The starting design is a 112-residue nanobody set against a metal-dependent protein hydrolase from Strongyloidea, possibly just one domain of it.

Target: MAGLIGTHNGKFHCDEVFACFMLKRLNQFRDYNVLRTRDPTALGKCDVVVDVGGVYDHAHKRYDHHQKEFAETMQTLGVLDFNTKLSSAGLVYAHYGRQLIAEILGLCHDDKMVGIFYRKLYETFVEGIDAIDNGIPQYDGTPR

Starting design: EVQLVESGGGLVQAGGSLRLSCVASGITDSEGPMAWYRQPPGNERDWVATIRNDLTYYADSVKGRFTVSRDNAKNTLYLQMNSLEPEDTATYYCWDYDHSIWGQGTLVTVSS

A model of the two together, with the target as the first chain:
């Protein structure tokens, strides 16, 4: 049986949809099935869990951001100089985004262009998902 | 089994310096991100600094005063703390993101 990616069974949001999309595009997870549930027993059997379960634990591939104490950012994870609180999409991007970009573009993992695209995509797209999902206003008023 | 042990905490006067160490045992992979966090008395744990490979990041409150570094040969993470302020009083923890483990902490007290 192929592996399982667990996520919540509520309304579809960009956060968990994009997180699952990124995972499914990677060679290591492309054959995994998505299981939508909130049942802790079912989630415990999943190989990867995003956006549900209340745990961030990369060692066990658990990527939720809803727990009260969650405060991780690209800065705290040591990947980019951005301080927006991460969503599940942000967590998956932080851990897998370079690999994803390299695989899509057919480049070596350490290619300089991978790093450039990794930063640019976070800045222009993924950070917005993080901010909206965490209830952070994306108002771009009067910059100086 | 992976274990993190902090040391180097103590009592220091404001304006002083301390160097904290975090020794990792059971780890042969030294390239994963590691961080320092601190928990002031009666408060939540706050992020202080992270190192990943050669990249370092700092909380605004410690920028320019604290320096995180790593000696991969010794599996040791360091935090050099300069120009200490009473607000830096806390228990300092190291954190390994790849193994999802904390150290037991070392207490730093900064007196005025």
């Amino acid at each position: 049986m192929a592996g399982l990616i667990g996520t919540h069974n509520g309304k579809f949001h960009c956060d968990e949809v994009f997180a699952c999309f990124m995972l499914k595009r990677l060679n290591q997870f492309r054959d995994y099935n998505v299981l939508r549930t909130r049942d802790p027993t079912a989630l415990g059997k999943c190989d990867v869990v995003v956006d549900v379960g209340g745990v961030y634990d990369h060692a066990h591939k658990r990527y939720d951001h809803h727990q009260k104490e969650f405060a991780e950012t690209m800065q705290t994870l040591g990947v980019l100089d951005f301080n927006t609180k991460l969503s599940s999409a942000g967590l998956v991007y932080a851990h897998y985004g370079r690999q994803l970009i390299a695989e899509i573009l057919g480049l070596c993992h350490d290619d300089k262009m991978v790093g450039i695209f990794y930063r640019k995509l976070y800045e222009t797209f993924v950070e917005g998902i993080d901010a909206i999902d965490n209830g952070i206003p994306q108002y771009d008023g009067t910059p100086r | 089994e992976v274990q993190l042990v902090e040391s180097g905490g103590g009592l220091v006067q404001a304006g002083g310096s301390l160097r904290l160490s975090c020794v990792a045992s059971g780890i042969t992979d030294s390239e994963g991100p590691m961080a320092w966090y601190r928990q002031p008395p009666g408060n939540e744990r706050d992020w202080v600094a992270t190192i990943r490979n050669d990249l370092t990041y700092y909380a605004d409150s410690v920028k320019g005063r604290f320096t995180v570094s790593r000696d991969n040969a010794k599996n040791t993470l360091y935090l050099q703390m300069n120009s200490l302020e009473p607000e830096d009083t806390a228990t300092y923890y190291c954190w390994d993101y790849d193994h999802s483990i904390w150290g037991q902490g070392t207490l730093v007290t900064v007196s005025s």

Residues are numbered sequentially along each chain, not by an antibody scheme. All structures and binding outcomes here are predicted by computer, and none is measured.

The binder's framework Trp47 rests on the target's helical Gln75 and Thr76, while framework Tyr37 hydrogen-bonds to Glu72. In CDR2, Thr50 bonds to the Thr76 backbone, Arg52 lies against Gly78, and Tyr57 covers Gln75, Gly78, Leu80 and Asp81. In CDR3, Tyr97 sits among the target's Tyr56, Glu72, Thr76 and Leu77, hydrogen-bonding to Glu72 and the Thr76 backbone, and Ser100 bonds to Asp57.

Each candidate mutates the binder and is compared with the parent sequence, the best design so far.

## Candidate 1

What happens when CDR3 takes His99 to Asn and Ser100 to Asn?

Prediction: The candidate heavily underperforms in silico. In the parent, His99 grazes the target's Ala59 and Ser100 bonds to Asp57. Asn can also donate a hydrogen bond, but perhaps not at serine's short reach. The candidate has no reliable placement to test that idea against.

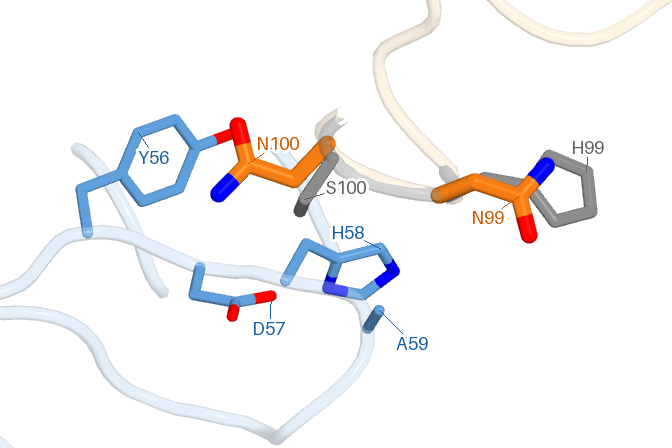
Ser100 to Asn and His99 to Asn on the parent's pose near target Asp57 and Ala59, with old side chains gray, new ones orange and target residues blue. Only one of the repeated predictions is pictured each time, with dashes for its possible hydrogen bonds; only those that persist from model to model count as bonds in the text.

## Candidate 2

How does the binder fare with Pro33 to Val in CDR1 and Arg52 to Tyr in CDR2?

Prediction: Predicted binding is much weaker, with no dependable pose. The parent's Pro33 brushes the target's Leu77, and Arg52 lies along Gly78. A rigid ring may fit there less well than a flexible chain, though losing proline could also alter CDR1.

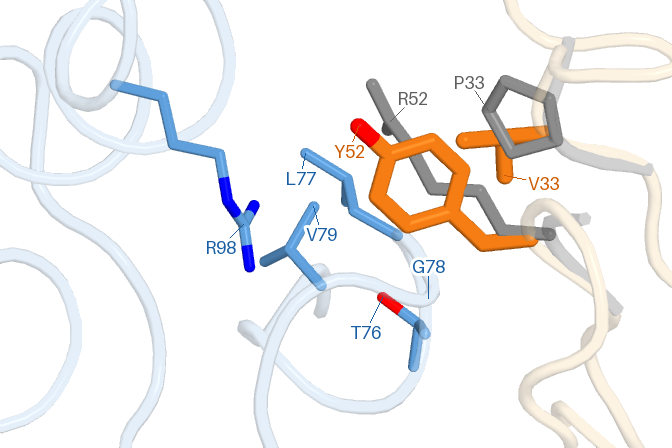
Arg52 to Tyr and Pro33 to Val on the parent's pose, beside target Leu77 and Gly78.

## Candidate 3

What follows from Pro33 to Ile, Tyr97 to Phe and Ser100 to Glu?

Prediction: The calculation strongly disfavors the trio and settles on no pose. Phe97 lacks the hydroxyl that can bond to the target's Glu72, and Glu100 would bring negative charge toward Asp57. Either could hurt, as could Ile33 beside Leu77.

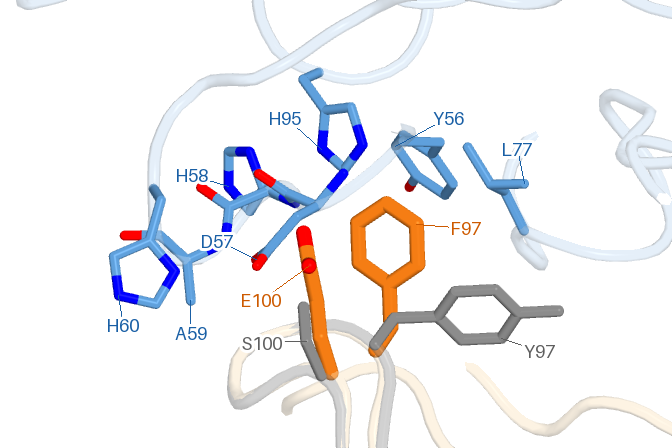
Tyr97 to Phe and Ser100 to Glu on the parent's pose, near target Tyr56, Asp57 and Leu77.

## Candidate 4

What is the effect of Tyr57 to Phe, Trp95 to Val and Asp98 to Glu?

Prediction: This is a better predicted binder, and it becomes the parent with all three mutations. Phe57 covers the same target residues as Tyr did: Gln75, Gly78, Leu80 and Asp81. Position 95 has no lasting target contact before or after, and position 98 still only skims His58 and Ala59. These contacts do not explain the gain.

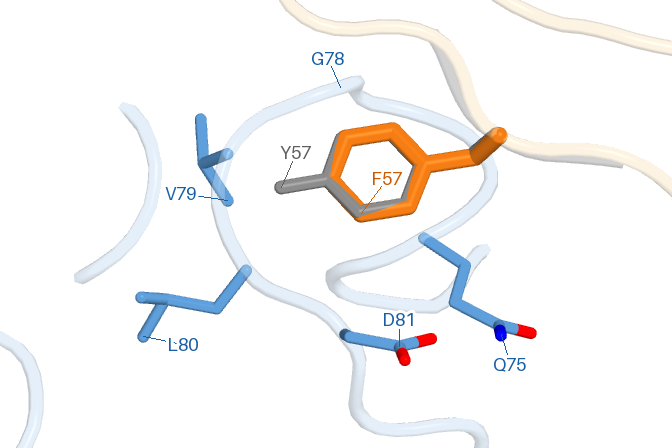
Tyr57 to Phe against target Gln75, Gly78, Leu80 and Asp81.

## Candidate 5

How do Ala35 to Tyr in CDR1 and Phe57 to Leu compare with the parent?

Prediction: The pair is far poorer as a predicted binder, and its placement is uncertain. Ala35 lies just within reach of the target's Thr76, where a large ring might crowd the interface. Leu57 also offers less flat surface than Phe to the stretch around Gly78.

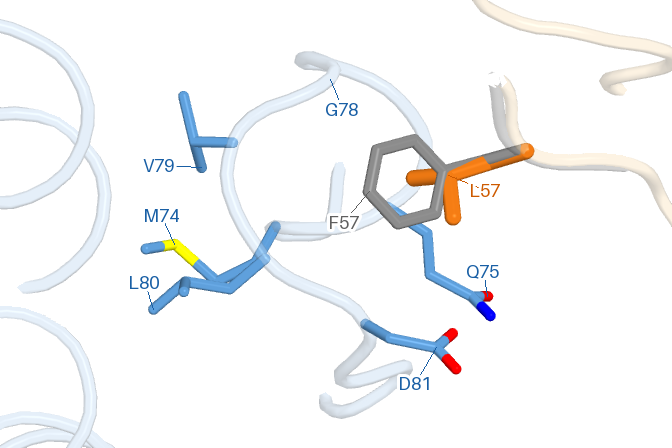
Phe57 to Leu on the parent's pose, beside target Gln75, Gly78, Leu80 and Asp81.

## Candidate 6

What do Pro33 to Asn and Tyr97 to Phe do together?

Prediction: They underperform badly in silico, leaving no trustworthy pose. Pro33 rests against the target's Leu77 in this parent, so Asn would put a polar group by a greasy one. Phe97 again removes a possible hydrogen bond to Glu72. Neither effect is isolated.

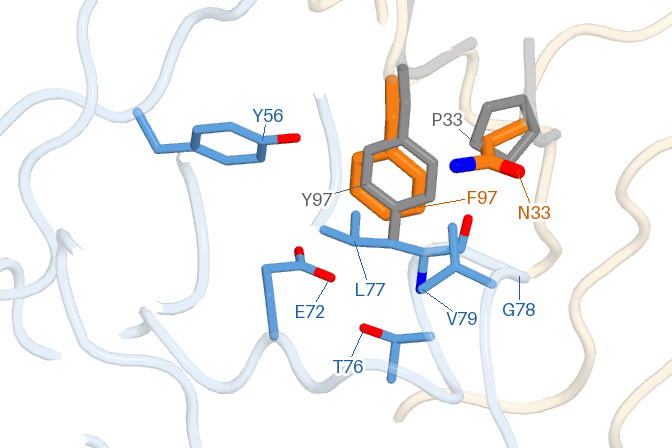
Tyr97 to Phe and Pro33 to Asn on the parent's pose, near target Glu72, Thr76 and Leu77.

## Candidate 7

What does Phe57 to Tyr do alone?

Prediction: Predicted binding is sharply weaker, and no convincing pose emerges. The only addition is a hydroxyl on the ring covering the target's Gln75, Gly78, Leu80 and Asp81. Phe is therefore favored alongside the binder's Val95 and Glu98. Yet Tyr57 sat on this patch in the starting design, so a simple clash is an unlikely explanation.

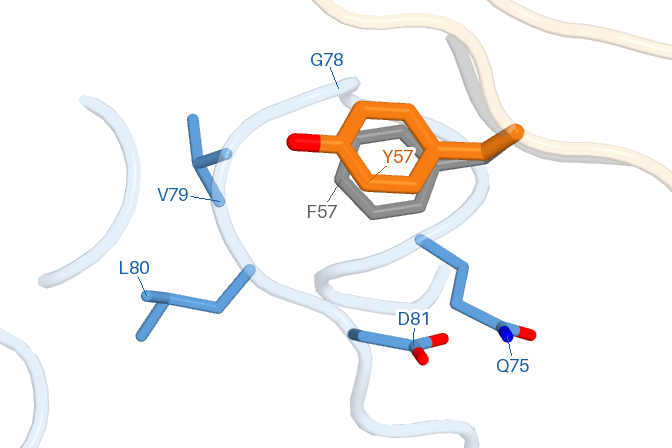
Phe57 to Tyr on the parent's pose, near target Gln75, Gly78, Leu80 and Asp81.

## Candidate 8

How does CDR3 respond to Tyr97 to Ser, Glu98 to Thr and His99 to Tyr?

Prediction: The set is heavily disfavored by the calculation and cannot be placed reliably. The parent's Glu98 and His99 touch the target only lightly, whereas Tyr97 reaches across to bond with Glu72. Ser may be too short for that, although all three mutations remain suspects.

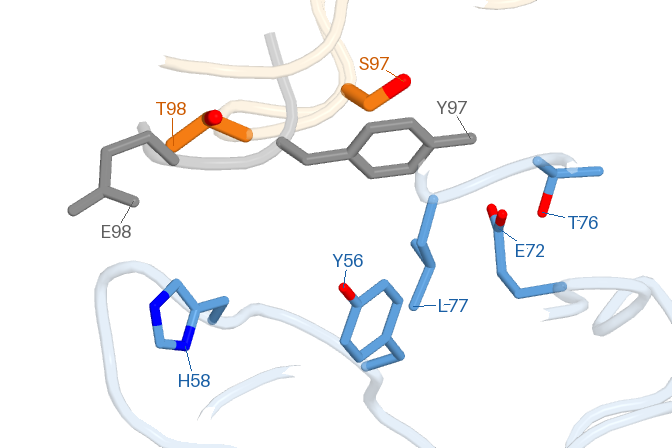
Tyr97 to Ser and Glu98 to Thr, with target Tyr56, His58, Glu72 and Thr76.

## Candidate 9

What results from Pro33 to Ser with Phe57 to Tyr?

Prediction: The candidate is a poorer predicted binder and adopts a different pose. Position 33 leaves the target's Leu77 and just reaches Arg119, while Tyr57 keeps no stable contact. This agrees with the preference for Phe57 in this parent, but Ser33 may contribute to the shift.

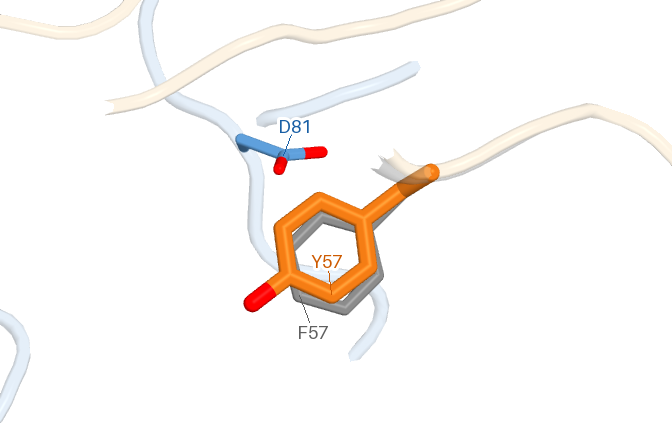
Phe57 to Tyr near target Asp81, with the old binder laid onto the new pose.

## Candidate 10

What happens with Tyr97 to Lys?

Prediction: Lys97 outperforms the parent in silico and is carried forward. It trades the ring's packing and hydrogen bonds for a salt bridge with the target's Glu72. The binder also loses the bonds from Tyr37 to Glu72 and Ser100 to Asp57, while Arg52 gains a hydrogen bond to the Leu77 backbone and Phe57 reaches Val79. Charge pairing and a closer CDR2 fit plausibly outweigh the losses.

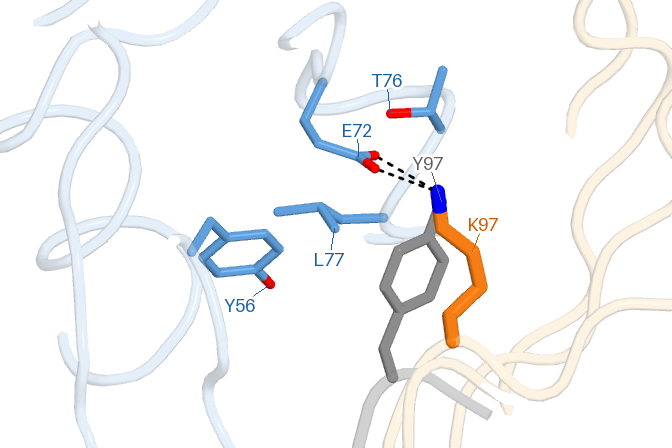
Tyr97 to Lys among target Tyr56, Glu72, Thr76 and Leu77.

## Candidate 11

How do Pro33 to Glu and Phe57 to Ala affect the design?

Prediction: Predicted binding becomes far weaker, without a credible pose. A methyl group can hardly replace a ring spanning the target's Gln75 and Gly78 through Asp81. Glu33 would also put a charge near the nonpolar Leu77, so the cost may be shared.

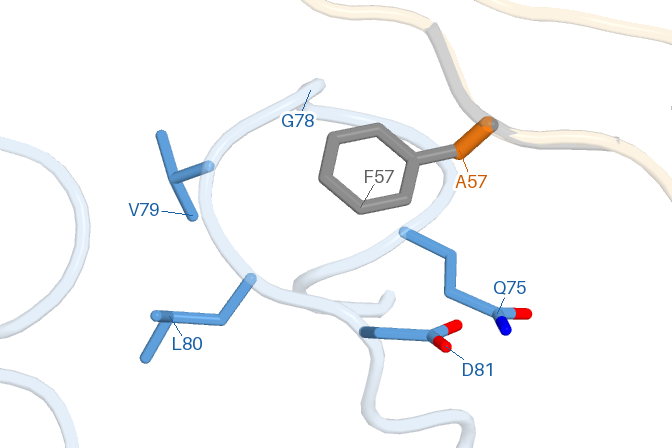
Phe57 to Ala on the parent's pose, facing target Gln75 and Gly78 through Asp81.

## Candidate 12

What comes of Leu55 to Asp and Phe57 to Leu in CDR2?

Prediction: The calculation disfavors this pair. Asp55 gives up leucine's faint contact with the target's Gly78 and Val79. Leu57 retains Gln75, Gly78 and Asp81 but loses Val79 and Leu80, suggesting that it cannot cover the loop's nonpolar part as the ring does.

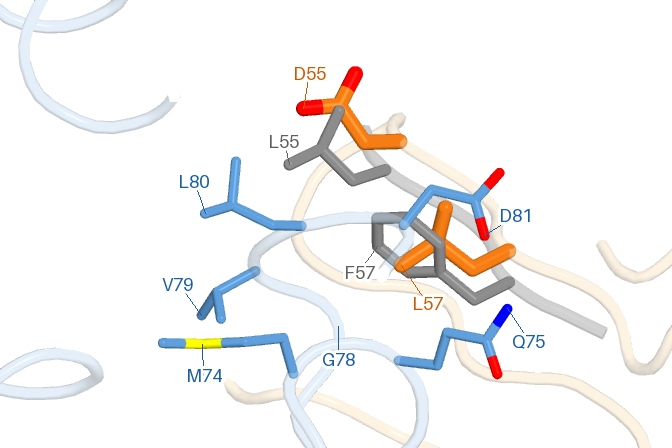
Phe57 to Leu and Leu55 to Asp beside target Gln75 and Gly78 through Asp81.

## Candidate 13

What does Leu55 to Asn do by itself?

Prediction: Predicted binding is essentially unchanged, and the parent stays. Asn55 lets go of the target's Gly78 and Val79, and the binder's Arg52 also slips off Val79. These contacts seem dispensable here. That points toward Leu57 as the cost in candidate 12, although the charge of Asp55 is not cleared.

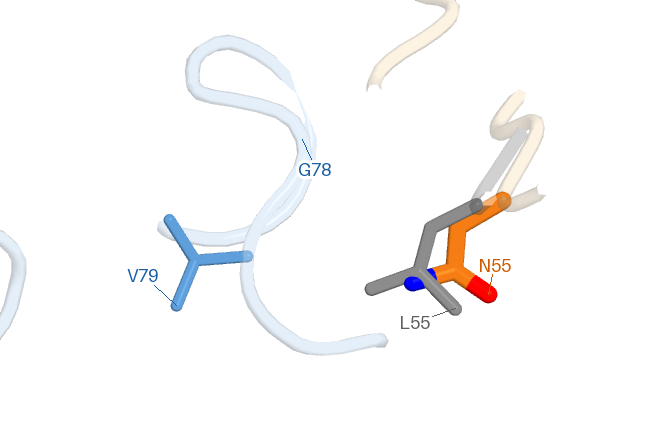
Leu55 to Asn next to target Gly78 and Val79.

## Candidate 14

How do Pro33 to Ile and Arg52 to Met fare?

Prediction: They underperform by a wide margin in silico, with no assured placement. Met is long and flexible, but its side chain cannot donate a hydrogen bond to the target's Leu77 backbone as Arg can. The branched Ile33, also near Leu77, may add to the problem.

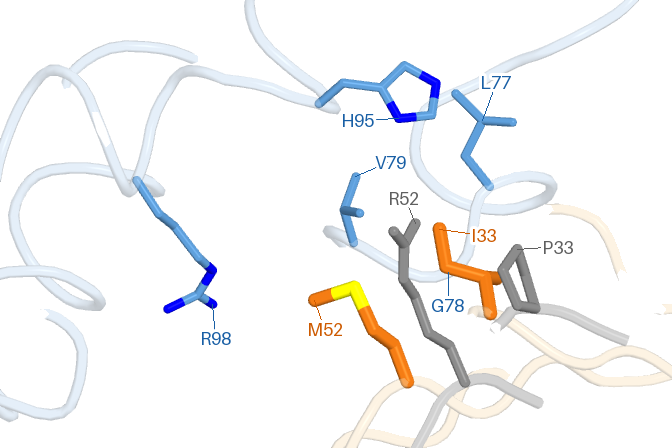
Arg52 to Met and Pro33 to Ile near target Leu77, Gly78 and Val79.

## Candidate 15

What is the outcome of Arg52 to Phe with Phe57 to Leu?

Prediction: This is a much poorer predicted binder. Phe52 keeps contact with the target's Gly78 but loses Val79 and the bond to the Leu77 backbone. Leu57 again misses Val79 and Leu80. Together they appear to loosen CDR2's hold on this loop.

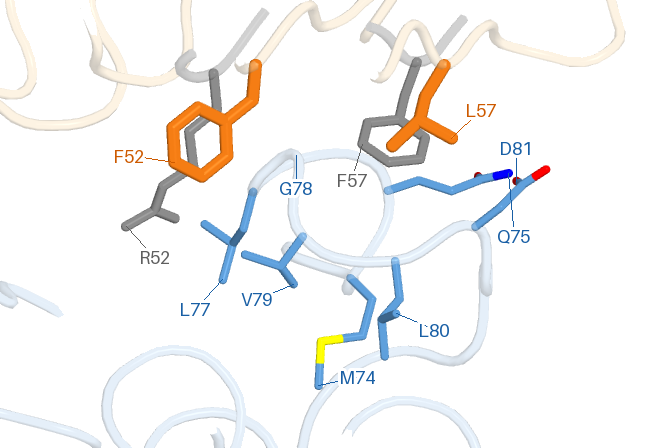
Phe57 to Leu and Arg52 to Phe along target Gln75 and Leu77 through Asp81.

## Candidate 16

What do Thr50 to Trp and Leu55 to Phe do in CDR2?

Prediction: The pair is strongly disfavored by the calculation, and no firm pose is found. The parent's Thr50 nestles against the target's Thr76 and Gly78, bonding to the Thr76 backbone. Trp probably needs more room than that spot offers. Phe55 adds bulk near Val79, with an unknown share in the result.

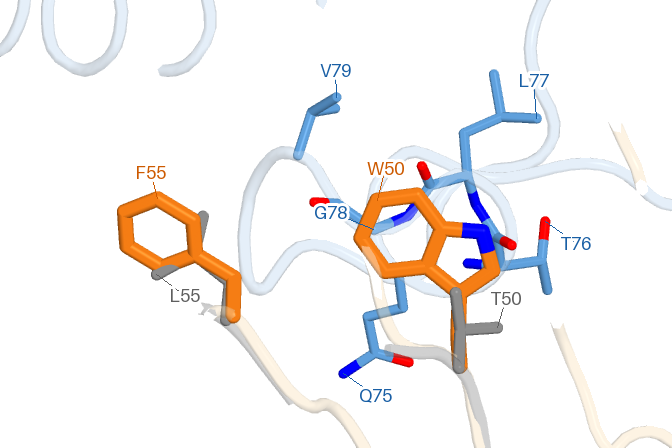
Thr50 to Trp and Leu55 to Phe on the parent's pose, near target Thr76, Gly78 and Val79.

## Candidate 17

What follows from Pro33 to Ala and Glu98 to Asp?

Prediction: Predicted binding is stronger, and both mutations are kept. Ala33 brushes the target's Leu77 as Pro did. Asp98, restoring the starting residue, now rests on His58 and forms a backbone-to-backbone hydrogen bond with Ala59. The binder's His99 settles against Ala59, and Leu55 against Val79. The shorter acid may let CDR3 approach more closely, but Ala33 could also help by relaxing CDR1.

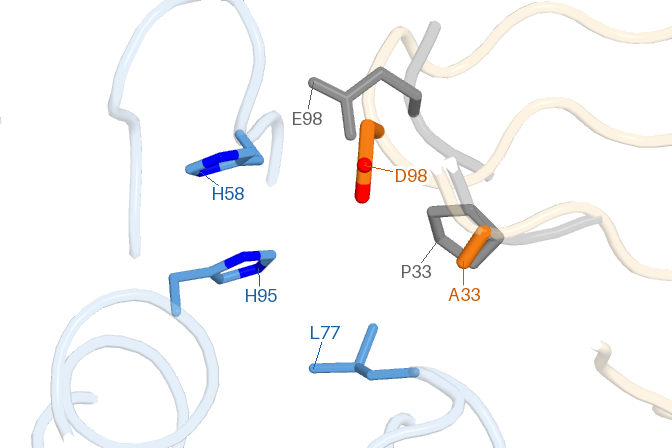
Glu98 to Asp and Pro33 to Ala, with target His58, Leu77 and His95.

## What this target wants

Candidate 17 is the best overall, with a confidently modelled interface and far stronger predicted binding than the start. Its net mutations are Pro33 to Ala, Tyr57 to Phe, Trp95 to Val and Tyr97 to Lys.

Final design: EVQLVESGGGLVQAGGSLRLSCVASGITDSEGAMAWYRQPPGNERDWVATIRNDLTFYADSVKGRFTVSRDNAKNTLYLQMNSLEPEDTATYYCVDKDHSIWGQGTLVTVSS

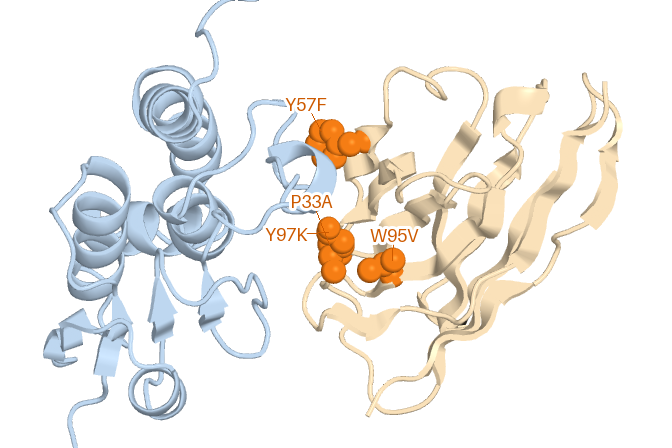
The whole final complex, with the target pale blue, the binder pale orange and side chains that differ from the start as orange spheres.

The predictions favor a binder that grips the target's helix end at Gln75 to Leu77 and the loop that follows. Trp47 supplies a broad surface, the small Thr50 and long Arg52 donate hydrogen bonds to the target backbone, and Phe57 covers the loop with a plain aromatic ring. In CDR3, they favor positively charged Lys97 opposite the target's Glu72, with Asp98 and His99 against His58 and Ala59. Single mutations support Phe57 and Lys97 most directly, and show that position 55 tolerates Asn as well as Leu.

The predictions disfavor restoring Tyr57. Less certainly, since these came in combinations, they argue against smaller side chains at 57, nonpolar or aromatic replacements for Arg52, bulky rings at 35 and 50, and Phe or Ser at 97. At position 33, Ala is the only replacement for Pro found in a favored candidate.